# Fitting a minibinder to an acidic strand surface of a DUF3060 protein

The surface this binder covers is a row of short strands bordered by loops, where valines and other small side chains lie among many aspartates and glutamates. It belongs to a DUF3060 domain-containing protein from Frigoribacterium.

Target sequence: MTRRLSRTLGTLAVLAAALTTTGCTPGDDDATSAPTAPPETVEVTETVYGECVDGVATIVADDLDGPFDLGDCASVSIVGVDGSITLGEVEQLVLEGDRNTVVVADVGRVAFGGNGNTVEHGGDEPEVVDEGDDNTVTPTG

The binder has 66 residues, with three strands and a helix.

Starting design: NSPYWEVTIIIPRRKRPVREIVLDIRKYPGSTMKTARNEAMPYFDYYYRLYVKDNPDYKIYMKVTN

This is the structural model for those sequences.
């Protein structure tokens, strides 16, 4: 308990090796540093979702009211769940969410960070990076 | 494509008179999407507690790109 870290929030943040001599003299070694904020710089910006701006689009699947068609965009990222999305020509598609269904006319690369997503593509077979589970990439028929 | 996966924590705009908070938080030098997401998790938890936990009109996501 004598570590610097009294909080045991993370499930695996409980490091098993917390026993050392706690020979901290009750000094004042930073008494007031209660950084609830992250230590690094935070930037707050305004972003337009569901639109391709300068070749980049972010689609929030949870906010869609049914099937959504974006068209062409060089770089598309999908977050959220249960989206049904149609895309045109895409260079890079990233699916961070879950259970999204995507139909894309042509795509160069698909990356999955989430689970249970389905991508149906036209054109040539894309490069696929799959770091999730139960994701599927299938040629259009 | 960058050699580092970038993580952006976003709290999307809602259809309300109140402006939503949009945060573009961090670039993390990670070797995989999973590693980058895991390194971003403490920040995600912080912004969840700060803006989302007590406000059912807001949602929070991680966007990971390279």

All structures and outcomes here are computed predictions, and none has been checked in the laboratory. Each round makes one substitution in the current lead, the best design up to that point.

## Round 1: Arg37 to Asn

Q: What happens when Arg37, in the binder's helix, becomes Asn?

A: The variant is a far poorer predicted binder. Arg37 forms a salt bridge with target Glu96, whereas the Asn variant has no reliable placement on the target. A short, neutral amide probably lacks both the reach and the charge to stand in.

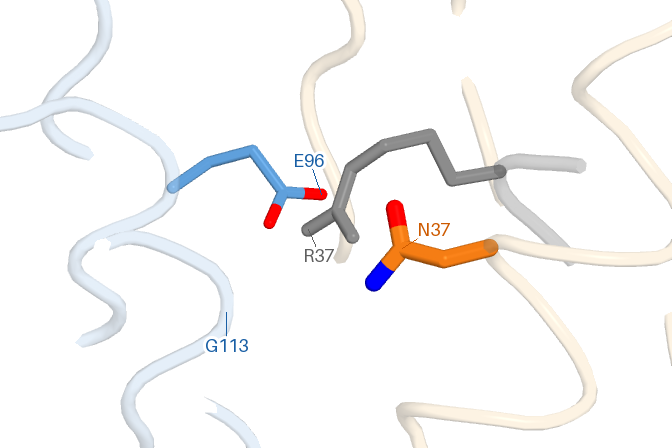
Arg37 to Asn, with the old side chain in gray, the new one in orange, and target Glu96 and Gly113 in blue. Here and below, any dashes link polar atoms that lie close in one sampled model; the text goes by what most predictions agree on, which may be fewer bonds.

## Round 2: Tyr61 to Asn

Q: How does Tyr61 to Asn, on the binder's third strand, fare?

A: It is predicted to be severely damaging. The tyrosine lies against target Val60, Asp62, Val79 and Gly80 and hydrogen-bonds to Asp62. Asn is likely too small to cover that patch, and the binding arrangement becomes uncertain.

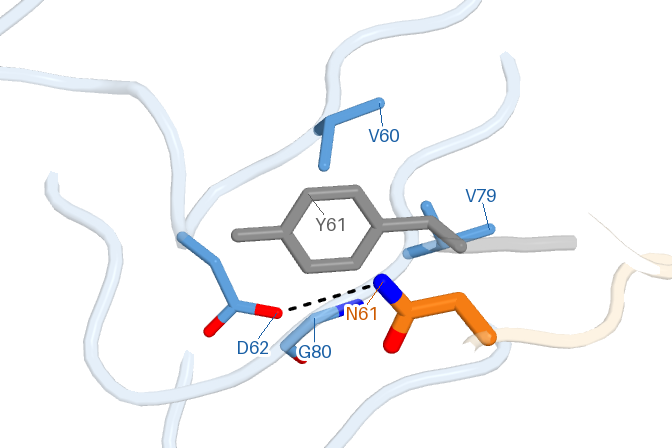
Tyr61 to Asn beside target Val60, Asp62, Val79 and Gly80.

## Round 3: Trp5 to Phe

Q: What does Trp5 to Phe do on the binder's first strand?

A: The modelled interface deteriorates sharply, leaving no dependable pose. Trp5 only grazes target Arg109 and Ala111, so its contacts do not explain so large a loss. The bigger ring may support the binder's own fold.

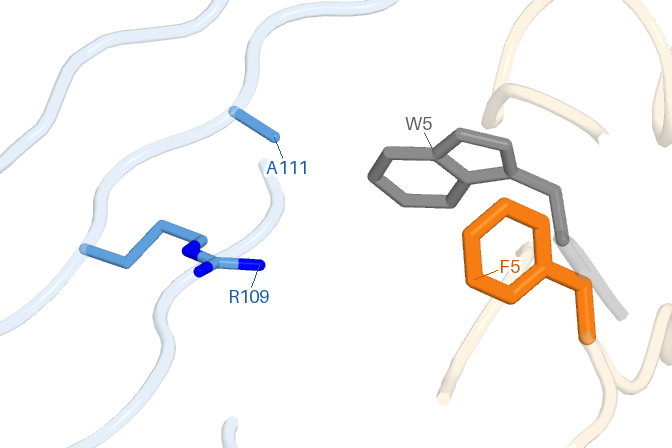
Trp5 to Phe with target Arg109 and Ala111.

## Round 4: Thr32 to Arg

Q: And Thr32 to Arg, in the loop just before the binder's helix?

A: This design is predicted to bind much worse. Thr32 rests against target Glu131. Although arginine could in principle pair with that acid, the variant finds no convincing fit, perhaps because the site suits a compact residue.

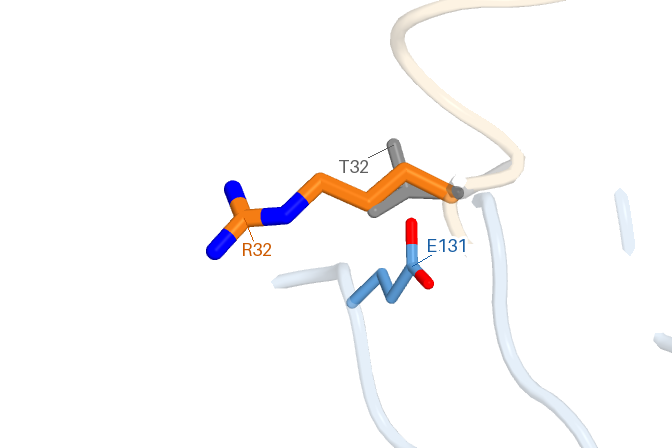
Thr32 to Arg near target Glu131, with the variant laid onto the earlier pose.

## Round 5: Met33 to Asp

Q: What follows from changing Met33, at the start of the binder's helix, to Asp?

A: The substitution is predicted to be strongly deleterious. Met33 nestles against target Ala111, Phe112, Gly113 and Glu131, and its backbone hydrogen-bonds to Glu131. With Asp, the binder cannot be placed confidently. Lost nonpolar packing and repulsion from Glu131 are both plausible causes.

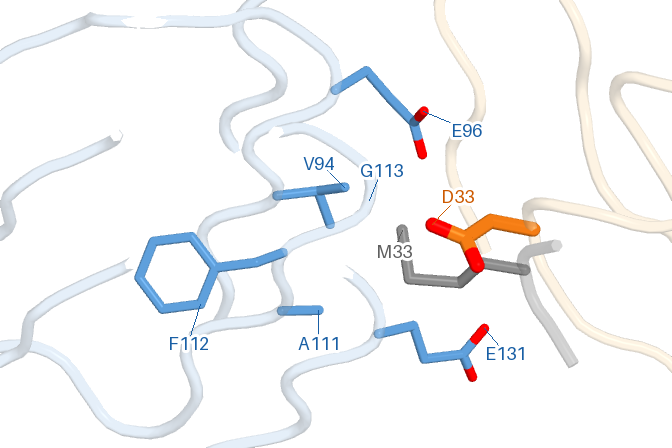
Met33 to Asp, overlaid on the earlier pose, with target Ala111, Phe112, Gly113 and Glu131.

## Round 6: Leu23 to Phe

Q: How does the binder respond to Leu23 to Phe on its second strand?

A: The change is predicted to be about neutral. Leu23 has no consistent contact with the target, while Phe reaches target Glu40 and Val42. Touching this loop brings no clear gain, and the starting design remains the current lead.

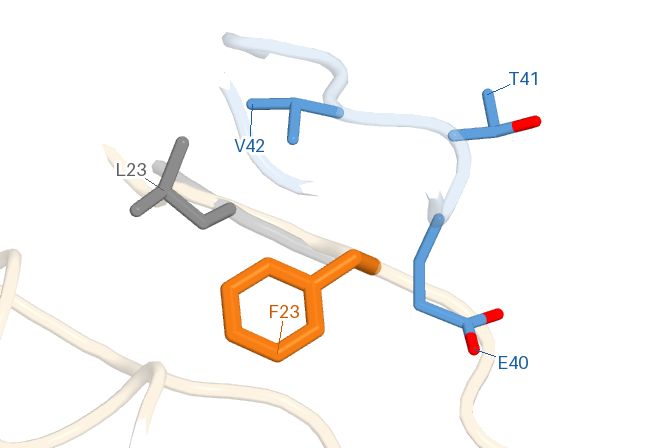
Leu23 to Phe with target Glu40, Thr41 and Val42, the old binder laid onto the new pose.

## Round 7: Ile25 to Gln

Q: What about Ile25 to Gln, further along the same binder strand?

A: A much poorer predicted binder results, with no well-defined pose. Ile25 makes no lasting target contact, so the interface offers no explanation. Isoleucine favors strands and may be stabilizing the binder itself.

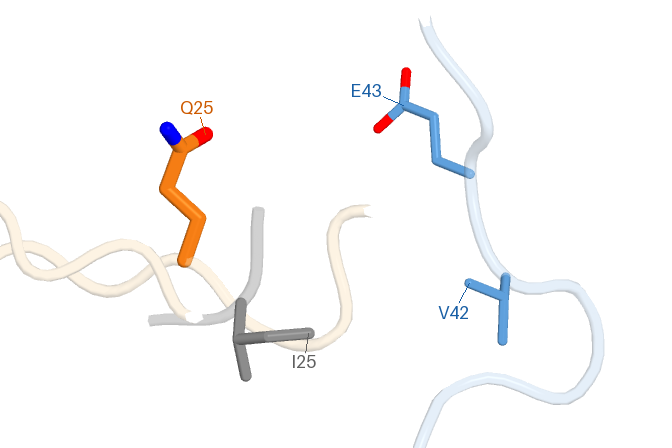
Ile25 to Gln with target Val42 and Glu43.

## Round 8: Ile10 to Gln

Q: What is the effect of Ile10 to Gln on the binder's first strand?

A: It is predicted to be highly damaging. Ile10 leans on target Tyr49, and with Gln the docking becomes unreliable. A polar amide is probably a poor replacement for hydrocarbon against that ring.

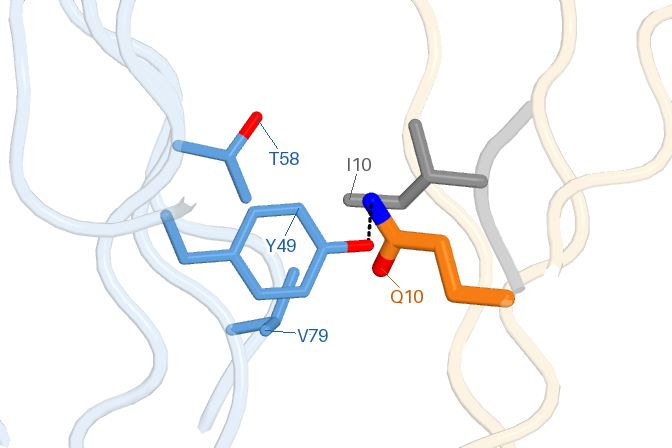
Ile10 to Gln with target Tyr49, Thr58 and Val79.

## Round 9: Glu6 to Arg

Q: What happens when Glu6, also on the binder's first strand, becomes Arg?

A: The modelled interface improves greatly, and this variant becomes the current lead. Neither side chain holds a steady contact with the target, but the pose shifts. Binder Arg37 gains a salt bridge to target Glu131, and binder Lys63 settles against target Glu96. Meanwhile, binder Met33 loses its packing and backbone hydrogen bond with Glu131, and binder Tyr46 leaves target Thr36.

The benefit seems indirect. Swapping a negative charge for a positive one may ease the approach to so acidic a target.

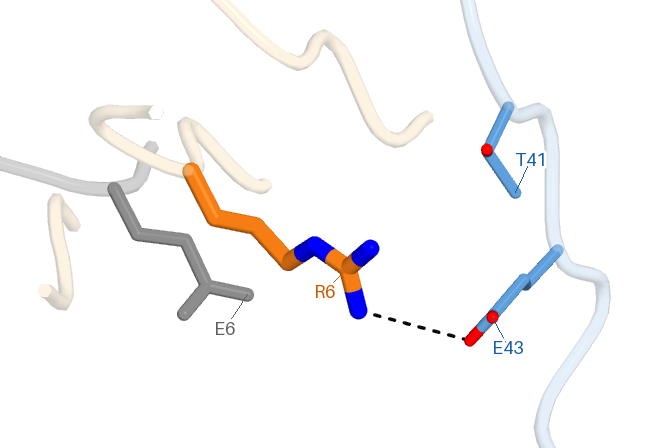
Glu6 to Arg with target Thr41 and Glu43.

## Round 10: Val64 to Ile

Q: With Arg6 carried forward, how does Val64 to Ile on the binder's third strand fare?

A: The variant is predicted to bind worse. Ile keeps valine's backbone hydrogen bond to target Glu96 and adds packing there. As the pose shifts, binder Arg37 trades its salt bridge with target Glu131 for contact with Gly113, and binder Lys63 moves from target Glu96 to Ser77. The extra bulk may displace more useful interactions.

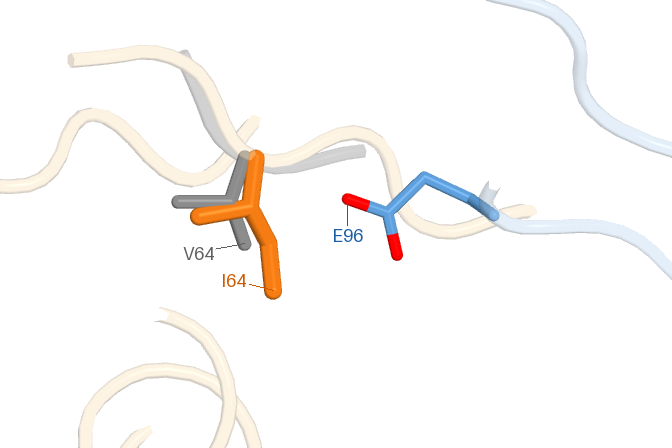
Val64 to Ile beside target Glu96.

## Round 11: Lys63 to Phe

Q: What does Lys63 to Phe do at the neighboring binder position?

A: It is predicted to be very deleterious. Lys63 hydrogen-bonds to target Thr58 and lies against Glu96. Phe offers neither a side-chain hydrogen bond donor nor a positive charge, which may be why no trustworthy pose emerges.

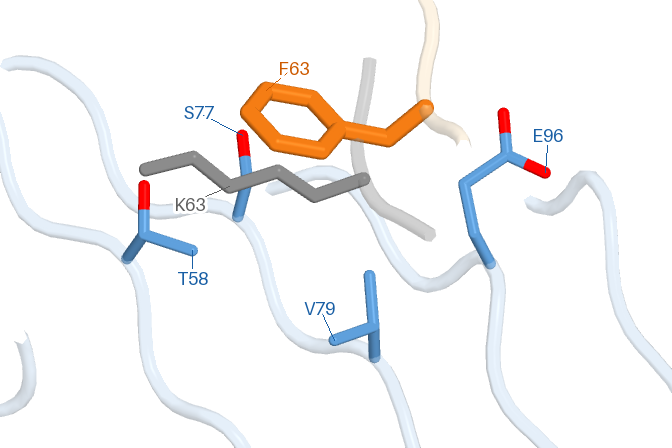
Lys63 to Phe with target Thr58, Ser77, Val79 and Glu96.

## Round 12: Pro12 to His

Q: How does Pro12 to His, on the binder's first strand, turn out?

A: The substitution is predicted to be strongly advantageous, and it joins Arg6 in the current lead. Pro12 has no stable target contact, whereas His fits against target Tyr49 and Val60 and hydrogen-bonds to Asp63. A flat ring with polar nitrogens seems well matched to this mixed patch.

The pose also adjusts. Binder Lys15 now touches target Asp63 and forms a salt bridge with Asp65, while binder Pro17 replaces Val18 against target Tyr49.

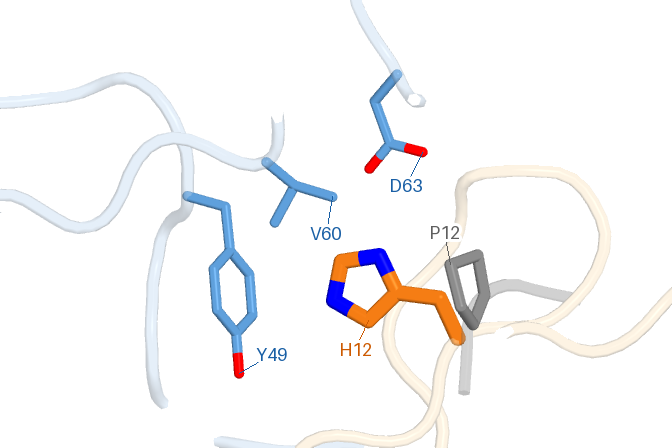
Pro12 to His with target Tyr49, Val60 and Asp63.

## Round 13: Glu20 to Arg

Q: With Arg6 and His12 in place, what comes of Glu20 to Arg on the binder's second strand?

A: The modelled interface deteriorates. Glu20 hydrogen-bonds to target Thr47 and Tyr49 and also sits snugly against Thr47. Arg retains only the Thr47 hydrogen bond. Local fit appears to matter more here than complementing the target's overall charge.

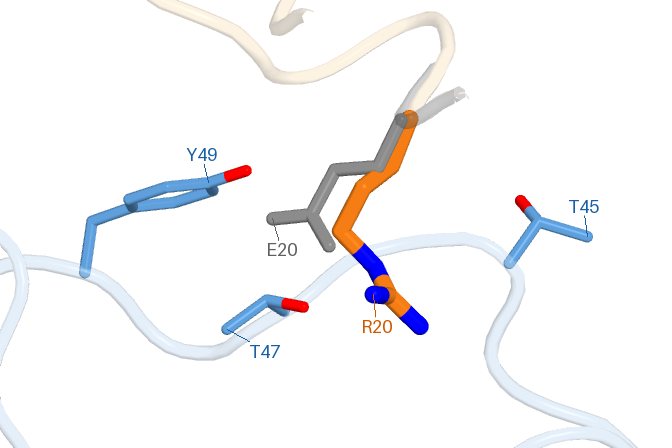
Glu20 to Arg with target Thr45, Thr47 and Tyr49, the old binder superimposed on the new pose.

## Round 14: Val64 to His

Q: What if the binder's Val64 becomes His?

A: This is a poorer predicted binder. His preserves the backbone hydrogen bond to target Glu96 and adds side-chain hydrogen bonding and packing with it. Yet the pose moves, and binder Arg37 loses its salt bridge to target Glu131. Ile brings the same loss, suggesting that larger residues here disturb that pairing.

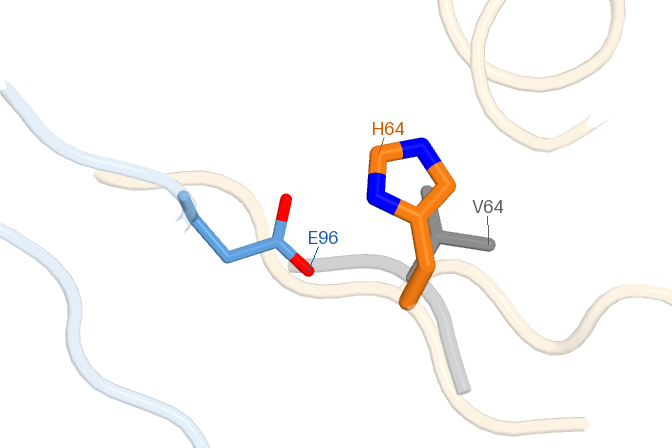
Val64 to His beside target Glu96, the old binder laid onto the new pose.

## Round 15: Tyr61 to Arg

Q: Where does Tyr61 to Arg leave the binder?

A: It is predicted to bind far worse. Arg forms a salt bridge with target Asp62 and still touches Val79 and Gly80, but gives up tyrosine's packing against Val60 and Asp62. Binder Lys59 gains contact with Asp62, while binder His12 loses target Tyr49. Taken with the Asn result, this suggests the patch favors a broad aromatic ring.

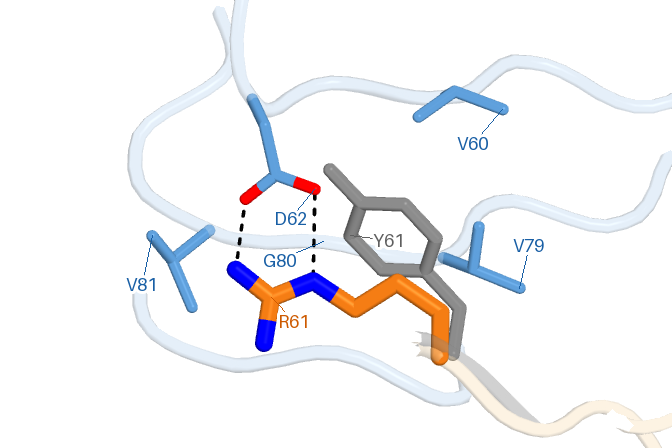
Tyr61 to Arg with target Val60, Asp62, Val79 and Gly80.

## Round 16: Lys63 to Ile

Q: What is the outcome of Lys63 to Ile in the binder?

A: The modelled interface deteriorates greatly. Ile contacts target Ser77, Val79 and Glu96 but cannot make lysine's hydrogen bond to Thr58. Added nonpolar contact apparently does not compensate for the missing charged amine.

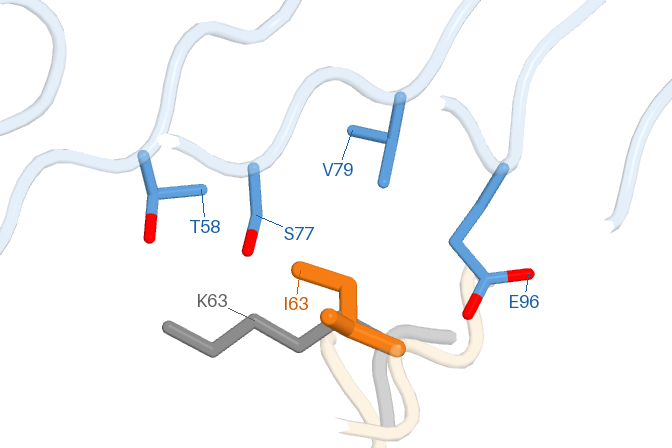
Lys63 to Ile among target Thr58, Ser77, Val79 and Glu96.

## Round 17: Lys63 to Glu

Q: And if the binder's Lys63 becomes Glu?

A: The reversal is predicted to be severely damaging. Glu touches and hydrogen-bonds to target Thr58 and Ser77, but the contact with Glu96 disappears, as does the salt bridge from binder Arg37 to target Glu131. Hydrogen bonding alone therefore seems insufficient. Phe, Ile and Glu all remove a positive charge near Glu96, a likely shared cause.

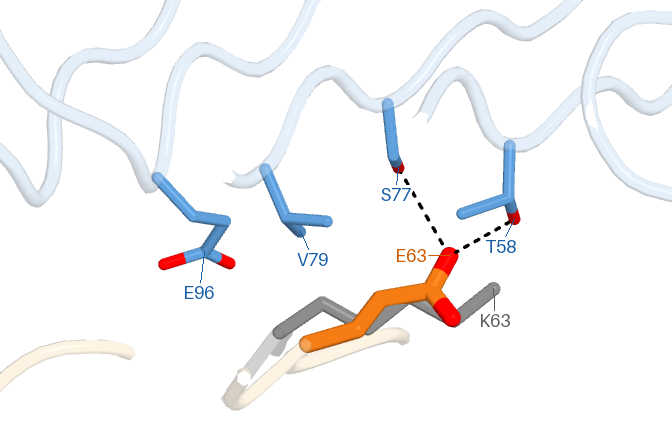
Lys63 to Glu among target Thr58, Ser77, Val79 and Glu96.

## The resulting design: Glu6 to Arg with Pro12 to His

The best design overall carries Glu6 to Arg and Pro12 to His. It is a far better predicted binder than the start, and its interface is modelled with confidence.

Final sequence: NSPYWRVTIIIHRRKRPVREIVLDIRKYPGSTMKTARNEAMPYFDYYYRLYVKDNPDYKIYMKVTN

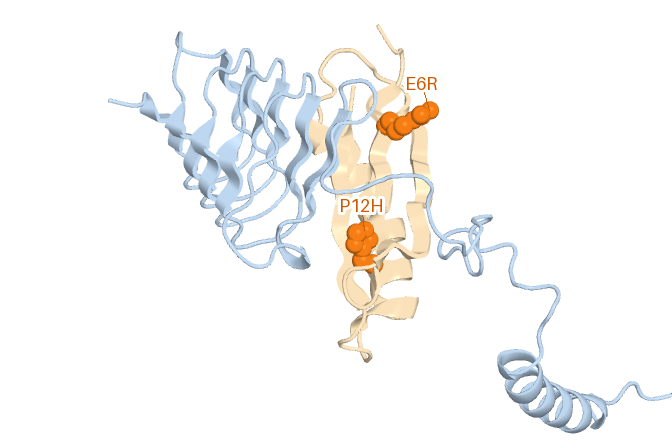
The whole final complex, with the target in pale blue, the binder in pale orange, and binder Arg6 and His12 as orange spheres.

## What this target wants from a binder

The predictions favor well-placed positive charge. Binder Arg37 bridges target Glu96 and Glu131, binder Lys63 reaches target Thr58 and Glu96, and binder Lys15, never varied itself, pairs with target Asp65. Arg is also favored over Glu at binder position 6, despite having no steady partner.

Nonpolar patches appear to want rings and hydrocarbon. Binder Tyr61 covers target Val60, Val79 and Gly80, while binder Ile10 and His12 meet target Tyr49. Both binder rings also hydrogen-bond to a target aspartate, and binder Glu20 adds hydrogen bonds to target Thr47 and Tyr49.

The models argue against adding arginine indiscriminately, since it is unfavorable at binder positions 20, 32 and 61. They also disfavor enlarging binder Val64, removing the positive charge at 63, or placing an acid at 33. Finally, they favor keeping binder Trp5 and Ile25, whose replacements are predicted to be costly even though these residues make little or no contact with the target.